Client: The target is a LysR family transcriptional regulator from Pseudomonas aeruginosa.

Target sequence: MKTLGFSDDFDLYISVALTGSFSETGRVFEMPASSVMRRINNLEEKLETRLINRSTKKLVLTETGALFLKHARKISENINQARNEIKEHTSSAVGINLANK

Starting nanobody, numbered sequentially along the chain: EVQLVESGGGLVQPGGSLRLSCAASGGTFEGDSMGWFRQAPGKEREFVAAILLNSTITAYADSVKGRFTISADNSKNTAYLQMNSLKPEDTAVYYCAKRDVLLGFDWGQGTLVTVSS

Structure prediction before any mutation:
Amino acid sequence: MKTLGFSDDFDLYISVALTGSFSETGRVFEMPASSVMRRINNLEEKLETRLINRSTKKLVLTETGALFLKHARKISENINQARNEIKEHTSSAVGINLANK
Amino acid sequence: EVQLVESGGGLVQPGGSLRLSCAASGGTFEGDSMGWFRQAPGKEREFVAAILLNSTITAYADSVKGRFTISADNSKNTAYLQMNSLKPEDTAVYYCAKRDVLLGFDWGQGTLVTVSS
């Protein structure tokens, strides 16, 4: 069975781009900075390209990384929209409103 | 060139509230984030909160979760940090930051927040 590992890694990648820090992302996702780095490396392997520029102390994206962020953001927002539409449909039938996260 | 105009700091009693504002001009805004870092006397600058522009995606340091809320008005390129239930350990100079994902951070001048009885 193919996993949805790409989608989980999208949110992690978005957080790295947002915070500019593996350590801060680790705190957000409750995992060590080394685990964040490893999952980003795996994402880069799957995509066969570098997304993050590691040549300086500044954590910045490559040009491909910025392009990927644009798409990753839209995919994450679309997933949330789909979940919200399903919840609204289900909630109108049974009156349940569940908090996510 | 990005210019950041900060406002909203001051002196407040423990348990009080403040709202910081940071308006950005210049630069690109798609894929960028805005947020705050803070630096207390004798300590390193630390992350507080950030928001991805044109998005609802946010991040918070553990020390401020549940007390601070970051938001943005994308039509004004302005971020806001609502700080509730302030504690003496929140005393710091708060620096607005705008992160260009290709170029790194641009920083504001800093706004002093003092929480003291």

Consultant: All structures and binding outcomes here are predictions from modeled interfaces, not measurements.

Client: What does I51P do in the nanobody's CDR2?

Consultant: The calculation disfavors it. I51 only grazes the target's L18, yet with proline the design cannot be placed reliably. Proline removes a backbone NH and restricts the chain, so it may distort the support for CDR2. The starting design remains the running best.

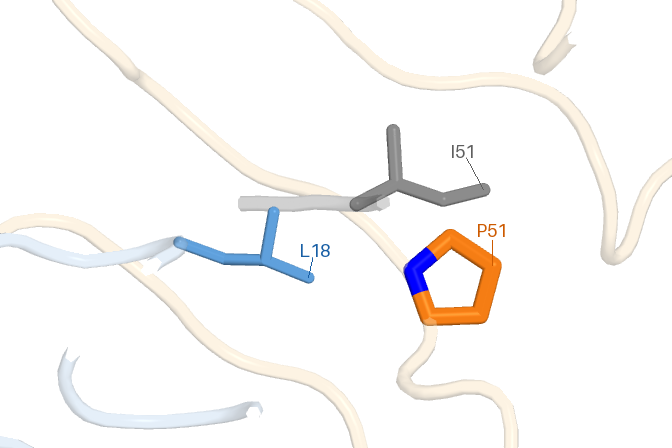
I51P beside the target's L18, with the old side chain gray, the new one orange and target residues blue. Only one of the repeated predictions is pictured each time, with dashes for its possible hydrogen bonds; some don't hold up in repeat predictions, and the text doesn't count them.

Client: And V101P, in CDR3?

Consultant: The prediction is essentially unchanged. Like valine, proline rests against the target's L61 and shares a backbone hydrogen bond with it. The binder's L102 picks up the target's T62, while its S33 loses a hydrogen bond to the backbone of L18. The edit is not kept.

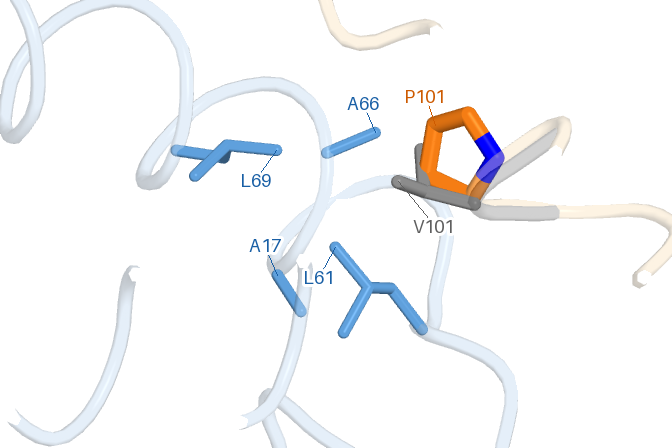
V101P with the target's A17, L61, A66 and L69.

Client: How does E30D+L52F+L103S fare?

Consultant: It is favored by the calculation and becomes the running best. In CDR2, leucine 52 meets the target's L18 and R73, whereas phenylalanine also reaches I14, A17 and L69. A broad ring plausibly suits this mostly hydrophobic helical patch, though the edits share the credit.

There are costs. E30D in CDR1 gives up a salt bridge with the target's K70, and L103S in CDR3 a backbone hydrogen bond to its K58. The binder's S33 and N54 lose hydrogen bonds too.

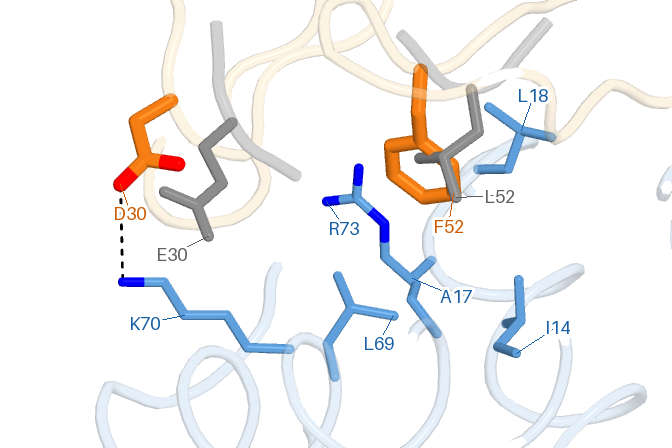
L52F and E30D with the target's I14, A17, L18, L69, K70 and R73.

Client: What about F52V?

Consultant: It is strongly disfavored, and no dependable pose emerges. Valine is probably too short to cover the target surface that the ring spans, from I14 and L18 across to L69 and R73. F52 stays.

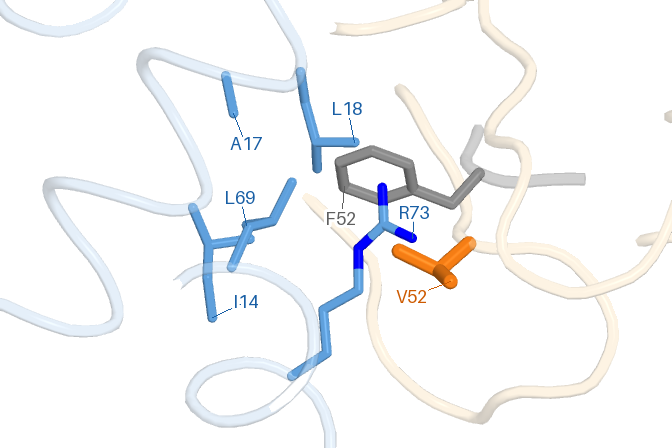
F52V with the target's I14, A17, L18, L69 and R73.

Client: What happens with T56V in CDR2?

Consultant: The calculation is indifferent. Threonine has no lasting contact, while the similarly shaped but nonpolar valine leans on the target's I96. That peripheral contact seems to add little, and the edit is dropped.

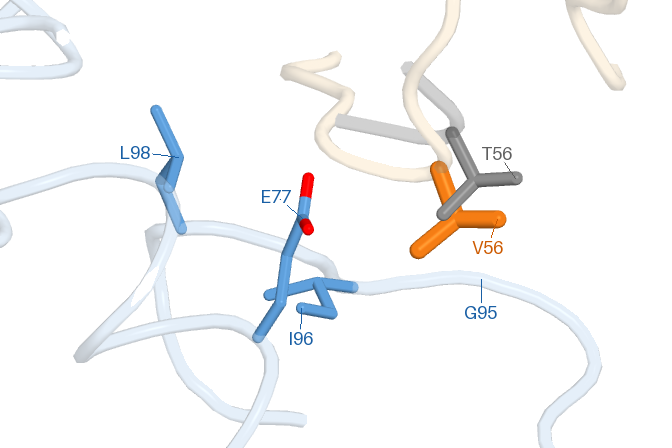
T56V with the target's E77, G95, I96 and L98.

Client: And F52L+V101P?

Consultant: This pair is disfavored relative to the running best. Leucine retains the target's L18 and R73 but lets go of I14, A17 and L69. Proline preserves the contacts with L61, but lacks the one that V101 now makes with L69. Since V101P alone is neutral in the starting design, losing the ring is the likelier cause.

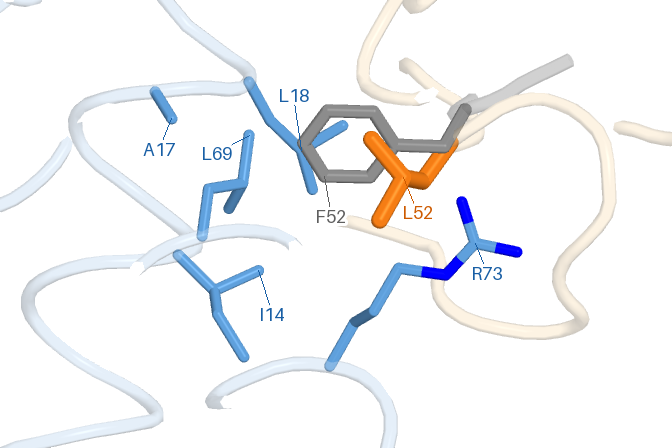
F52L with the target's I14, A17, L18, L69 and R73.

Client: What does G31S do in CDR1?

Consultant: It leaves the prediction about level. Glycine brushes the target's R73, and serine brushes A66 as well, but neither settles against the helix. The running best keeps G31.

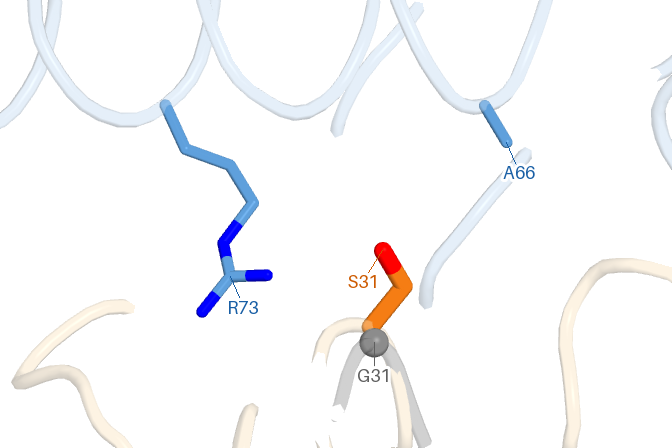
G31S with the target's A66 and R73.

Client: How about N54G+R99N+G104Y?

Consultant: The calculation disfavors it heavily. In CDR3, R99 hydrogen-bonds to the target's backbone at A17 and L59 and lies against G20; the shorter asparagine keeps only the A17 bond. N54G gives up a faint touch on the target's R73, and G104Y exchanges one on V60 for packing against K58. Arginine's lost reach is a plausible cause, but the edits cannot be separated.

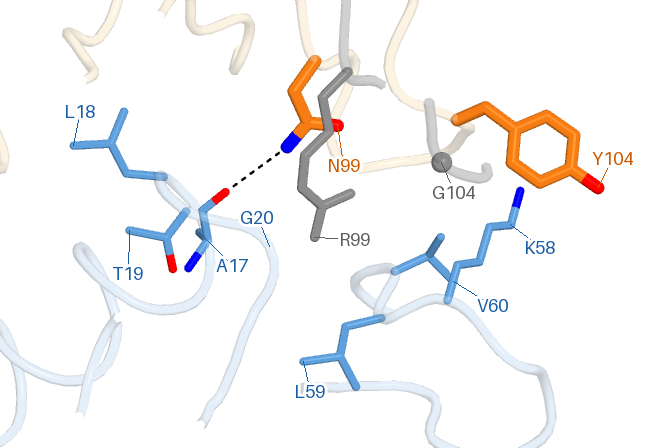
R99N and G104Y with the target's A17, G20, K58, L59 and V60.

Client: And F52Q+T56F+V101Y?

Consultant: That design is sharply disfavored, with no trustworthy placement. Glutamine brings a polar amide to the target's patch around L18, tyrosine adds bulk where valine fits against L61 and L69, and phenylalanine enlarges a position with no steady contact. Any of these could contribute.

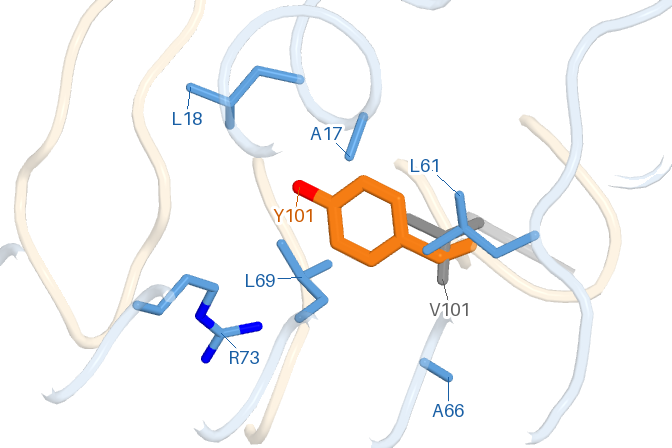
V101Y with the target's A17, L18, L61, A66, L69 and R73.

Client: What about F52L+F105I?

Consultant: It is disfavored by a wide margin, and the pose becomes uncertain. Leucine at 52 does allow a pose in earlier designs, so F105I may add to the damage. F105 only skims the target's T19, which explains little; its ring might help support CDR3.

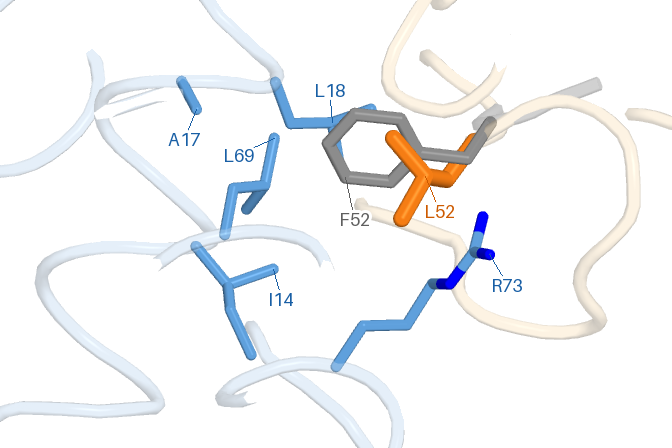
F52L with the target's I14, A17, L18, L69 and R73.

Client: How does F52I do alone?

Consultant: The calculation strongly disfavors it and finds no convincing pose. Hydrophobicity is evidently not enough for the target patch formed by I14, L18 and L69. Isoleucine, like valine, branches next to the backbone, which may fit worse than leucine or a flat ring.

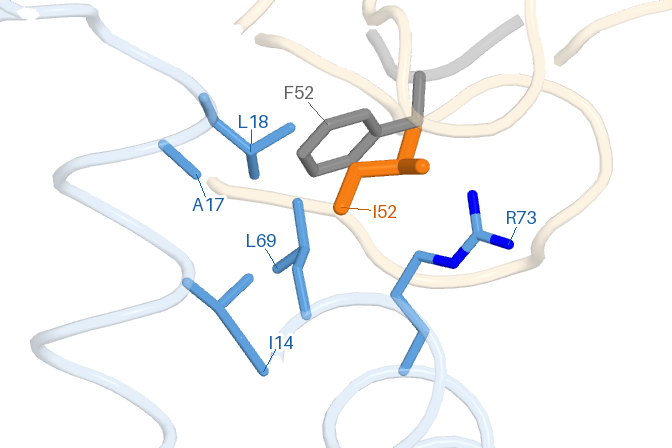
F52I with the target's I14, A17, L18, L69 and R73.

Client: And F52I+S103G?

Consultant: This is also heavily disfavored, again without a settled pose. S103 makes only glancing contact with the target's V60, and the more flexible glycine does not make up for the missing ring. F52I alone is enough to give this result.

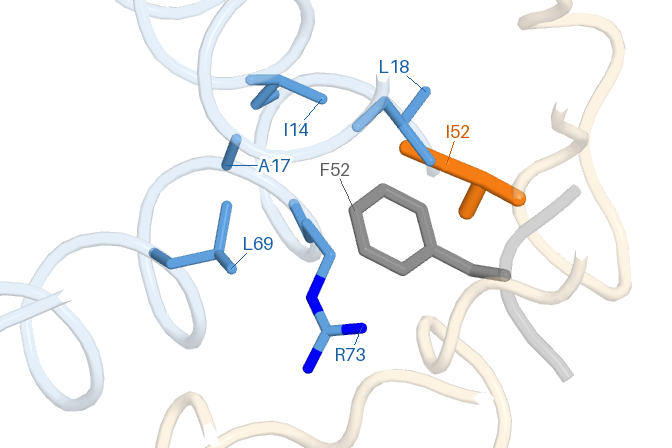
F52I, from the paired edit, with the target's I14, A17, L18, L69 and R73.

Client: What does G31L+V101P give?

Consultant: The calculation favors it, and both edits enter the running best. Where glycine hardly meets the target, leucine lies against A66, L69 and K70, a surface of small or long aliphatic groups that suits a nonpolar partner. Proline keeps valine's packing on L61 and L69 and the backbone bond to L61.

The binder's D30 gains a salt bridge and a backbone hydrogen bond with the target's R73, and framework F47 a backbone hydrogen bond with E24, while F52 loses A17. The new contacts suggest leucine as the main contributor, but no design isolates it.

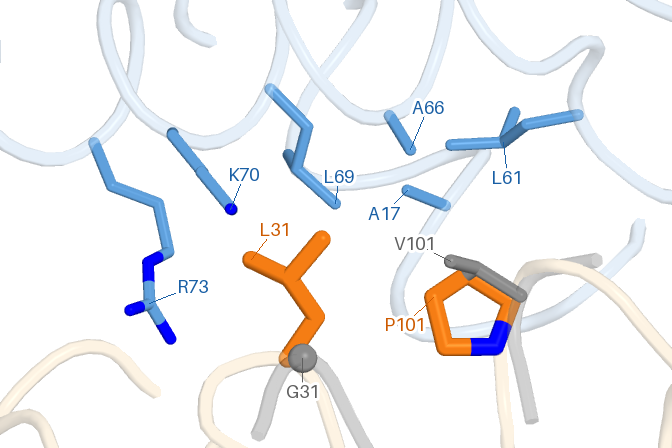
G31L and V101P with the target's A17, L61, A66, L69, K70 and R73.

Client: How does S55N+P101V+F105L compare?

Consultant: It is strongly disfavored. In CDR2, asparagine 55 keeps serine's hydrogen bond to the target's E77, but packs there instead of on R73. Valine holds L61 without L69, and leucine 105 loses the ring's contact with G20. The binder's F47 and I57 also lose contacts with E24 and E77, respectively. With losses so scattered, no single edit takes the blame.

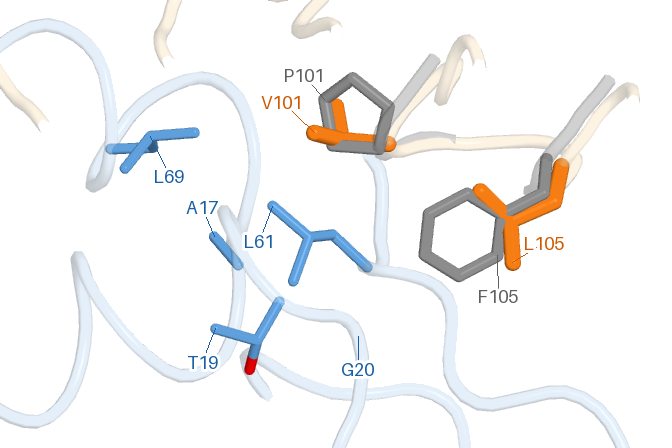
P101V and F105L with the target's A17, T19, G20, L61 and L69.

Client: What about P101Y+G104W?

Consultant: The calculation disfavors this one steeply, and the binder has no clear position on the target. Proline sits snugly against the target's L61 and L69, and glycine 104 lies just beside V60. Large rings in their place may crowd the interface or reshape CDR3.

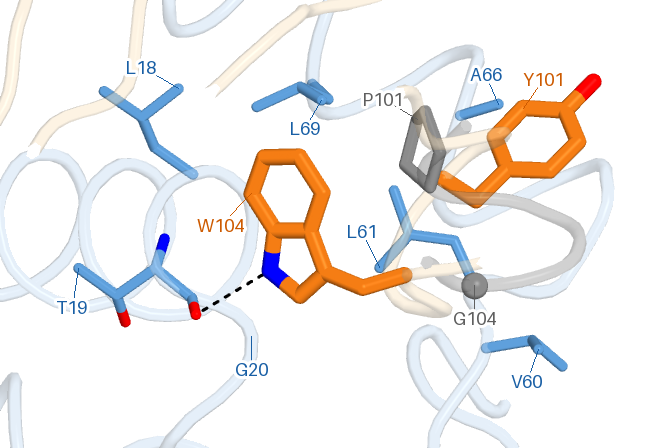
P101Y and G104W with the target's L18, G20, V60, L61, A66 and L69.

Client: And A50F+P101R?

Consultant: It is strongly disfavored too, leaving no credible pose. The small A50 in CDR2 already touches the target's L18, so a ring may not fit. Arginine puts a long, charged chain where proline meets the hydrophobic L61 and L69. Either edit could be responsible.

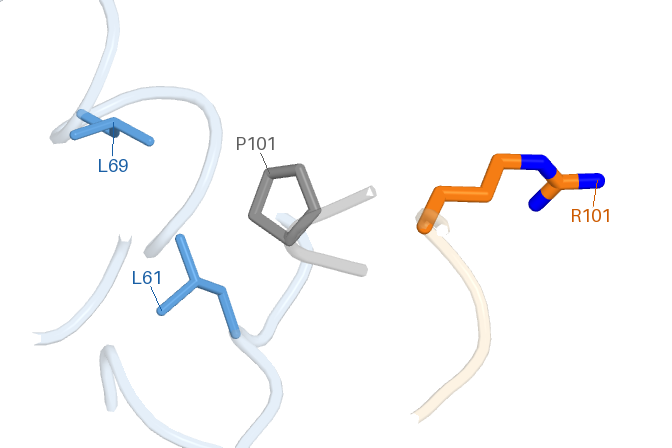
P101R, laid onto the earlier design's pose, with the target's L61 and L69.

Client: What does I51R do?

Consultant: It is favored by the calculation and carried into the running best. Arginine, like isoleucine, only grazes the target's L18, so its own contacts do not explain the gain. Elsewhere, the binder's F47 adds packing on the target's V28 and I57 on S76, while L102 loses L61. A subtle shift in how the binder sits may be involved.

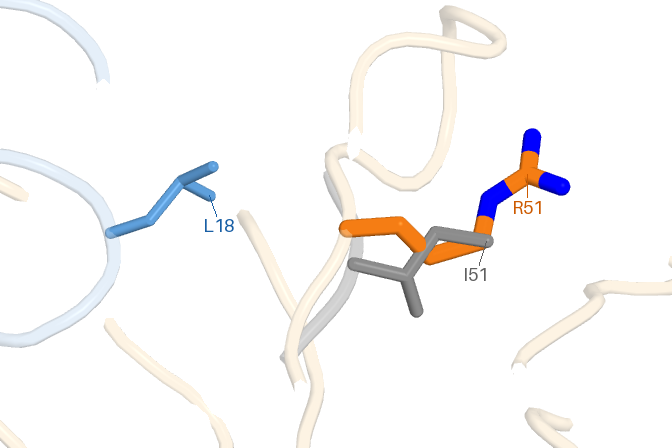
I51R beside the target's L18.

Client: And R51I+F52I+S103L?

Consultant: The calculation heavily disfavors it, and the pose cannot be pinned down. It undoes the favored arginine, removes the ring from the target's I14, L18, L69 and R73, and restores leucine where serine just skirts K58 and V60. F52I is the leading suspect, given its earlier effect alone.

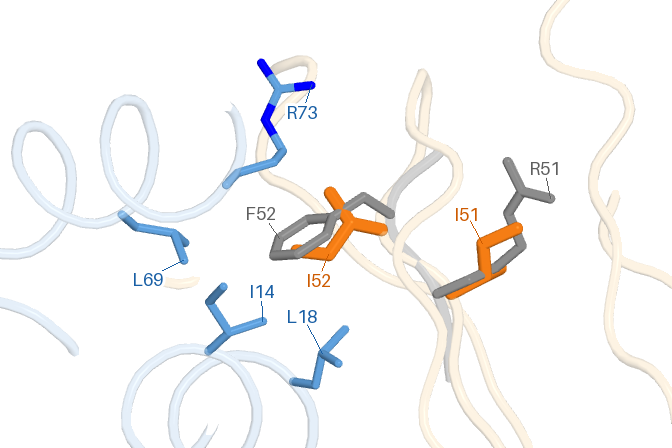
F52I and R51I with the target's I14, L18, L69 and R73.

Client: Which design is best overall?

Consultant: The one carrying E30D+G31L+I51R+L52F+V101P+L103S. The calculation strongly favors it over the start and models its interface with confidence.

Final sequence: EVQLVESGGGLVQPGGSLRLSCAASGGTFDLDSMGWFRQAPGKEREFVAARFLNSTITAYADSVKGRFTISADNSKNTAYLQMNSLKPEDTAVYYCAKRDPLSGFDWGQGTLVTVSS

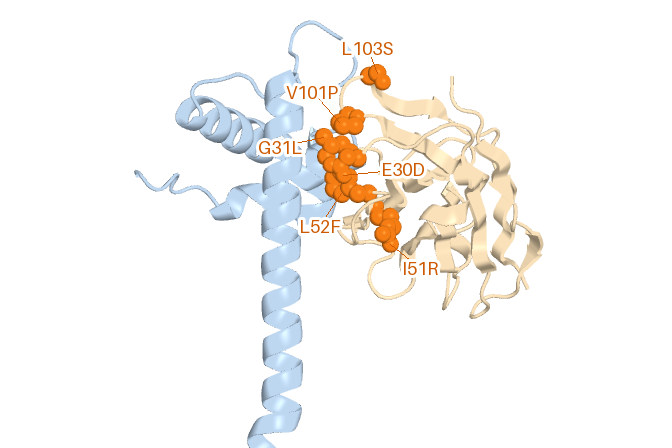
The final complex, with the target pale blue, the binder pale orange and side chains that differ from the start as orange spheres.

Client: So what does this target want from a binder?

Consultant: The predictions favor covering its hydrophobic helical surface with well-fitted side chains. The clearest preference is phenylalanine at binder position 52, against the target's I14, L18, L69 and R73. The best design flanks it with leucine at 31, on A66, L69 and K70, and a compact nonpolar residue at 101, on L61 and L69. Proline serves there, though it is neutral alone. A small A50 meets L18, while F47 and F105 cover the region around T19, G20 and E24.

Polar contacts complete the modeled interface: the binder's D30 pairs with the target's R73, S55 bonds to E77, the long R99 reaches the backbone of A17 and L59, and the backbone at 101 bonds to L61. Arginine is favored at 51, apparently indirectly. One possible weakness remains, as framework D62 lies near the target's like-charged E30.

The predictions argue against proline at 51 and against smaller aliphatic residues at 52, especially valine and isoleucine. Designs that add bulk at 50, 101 or 104, shorten R99 or replace F105 are also disfavored, although that evidence comes only from combined edits.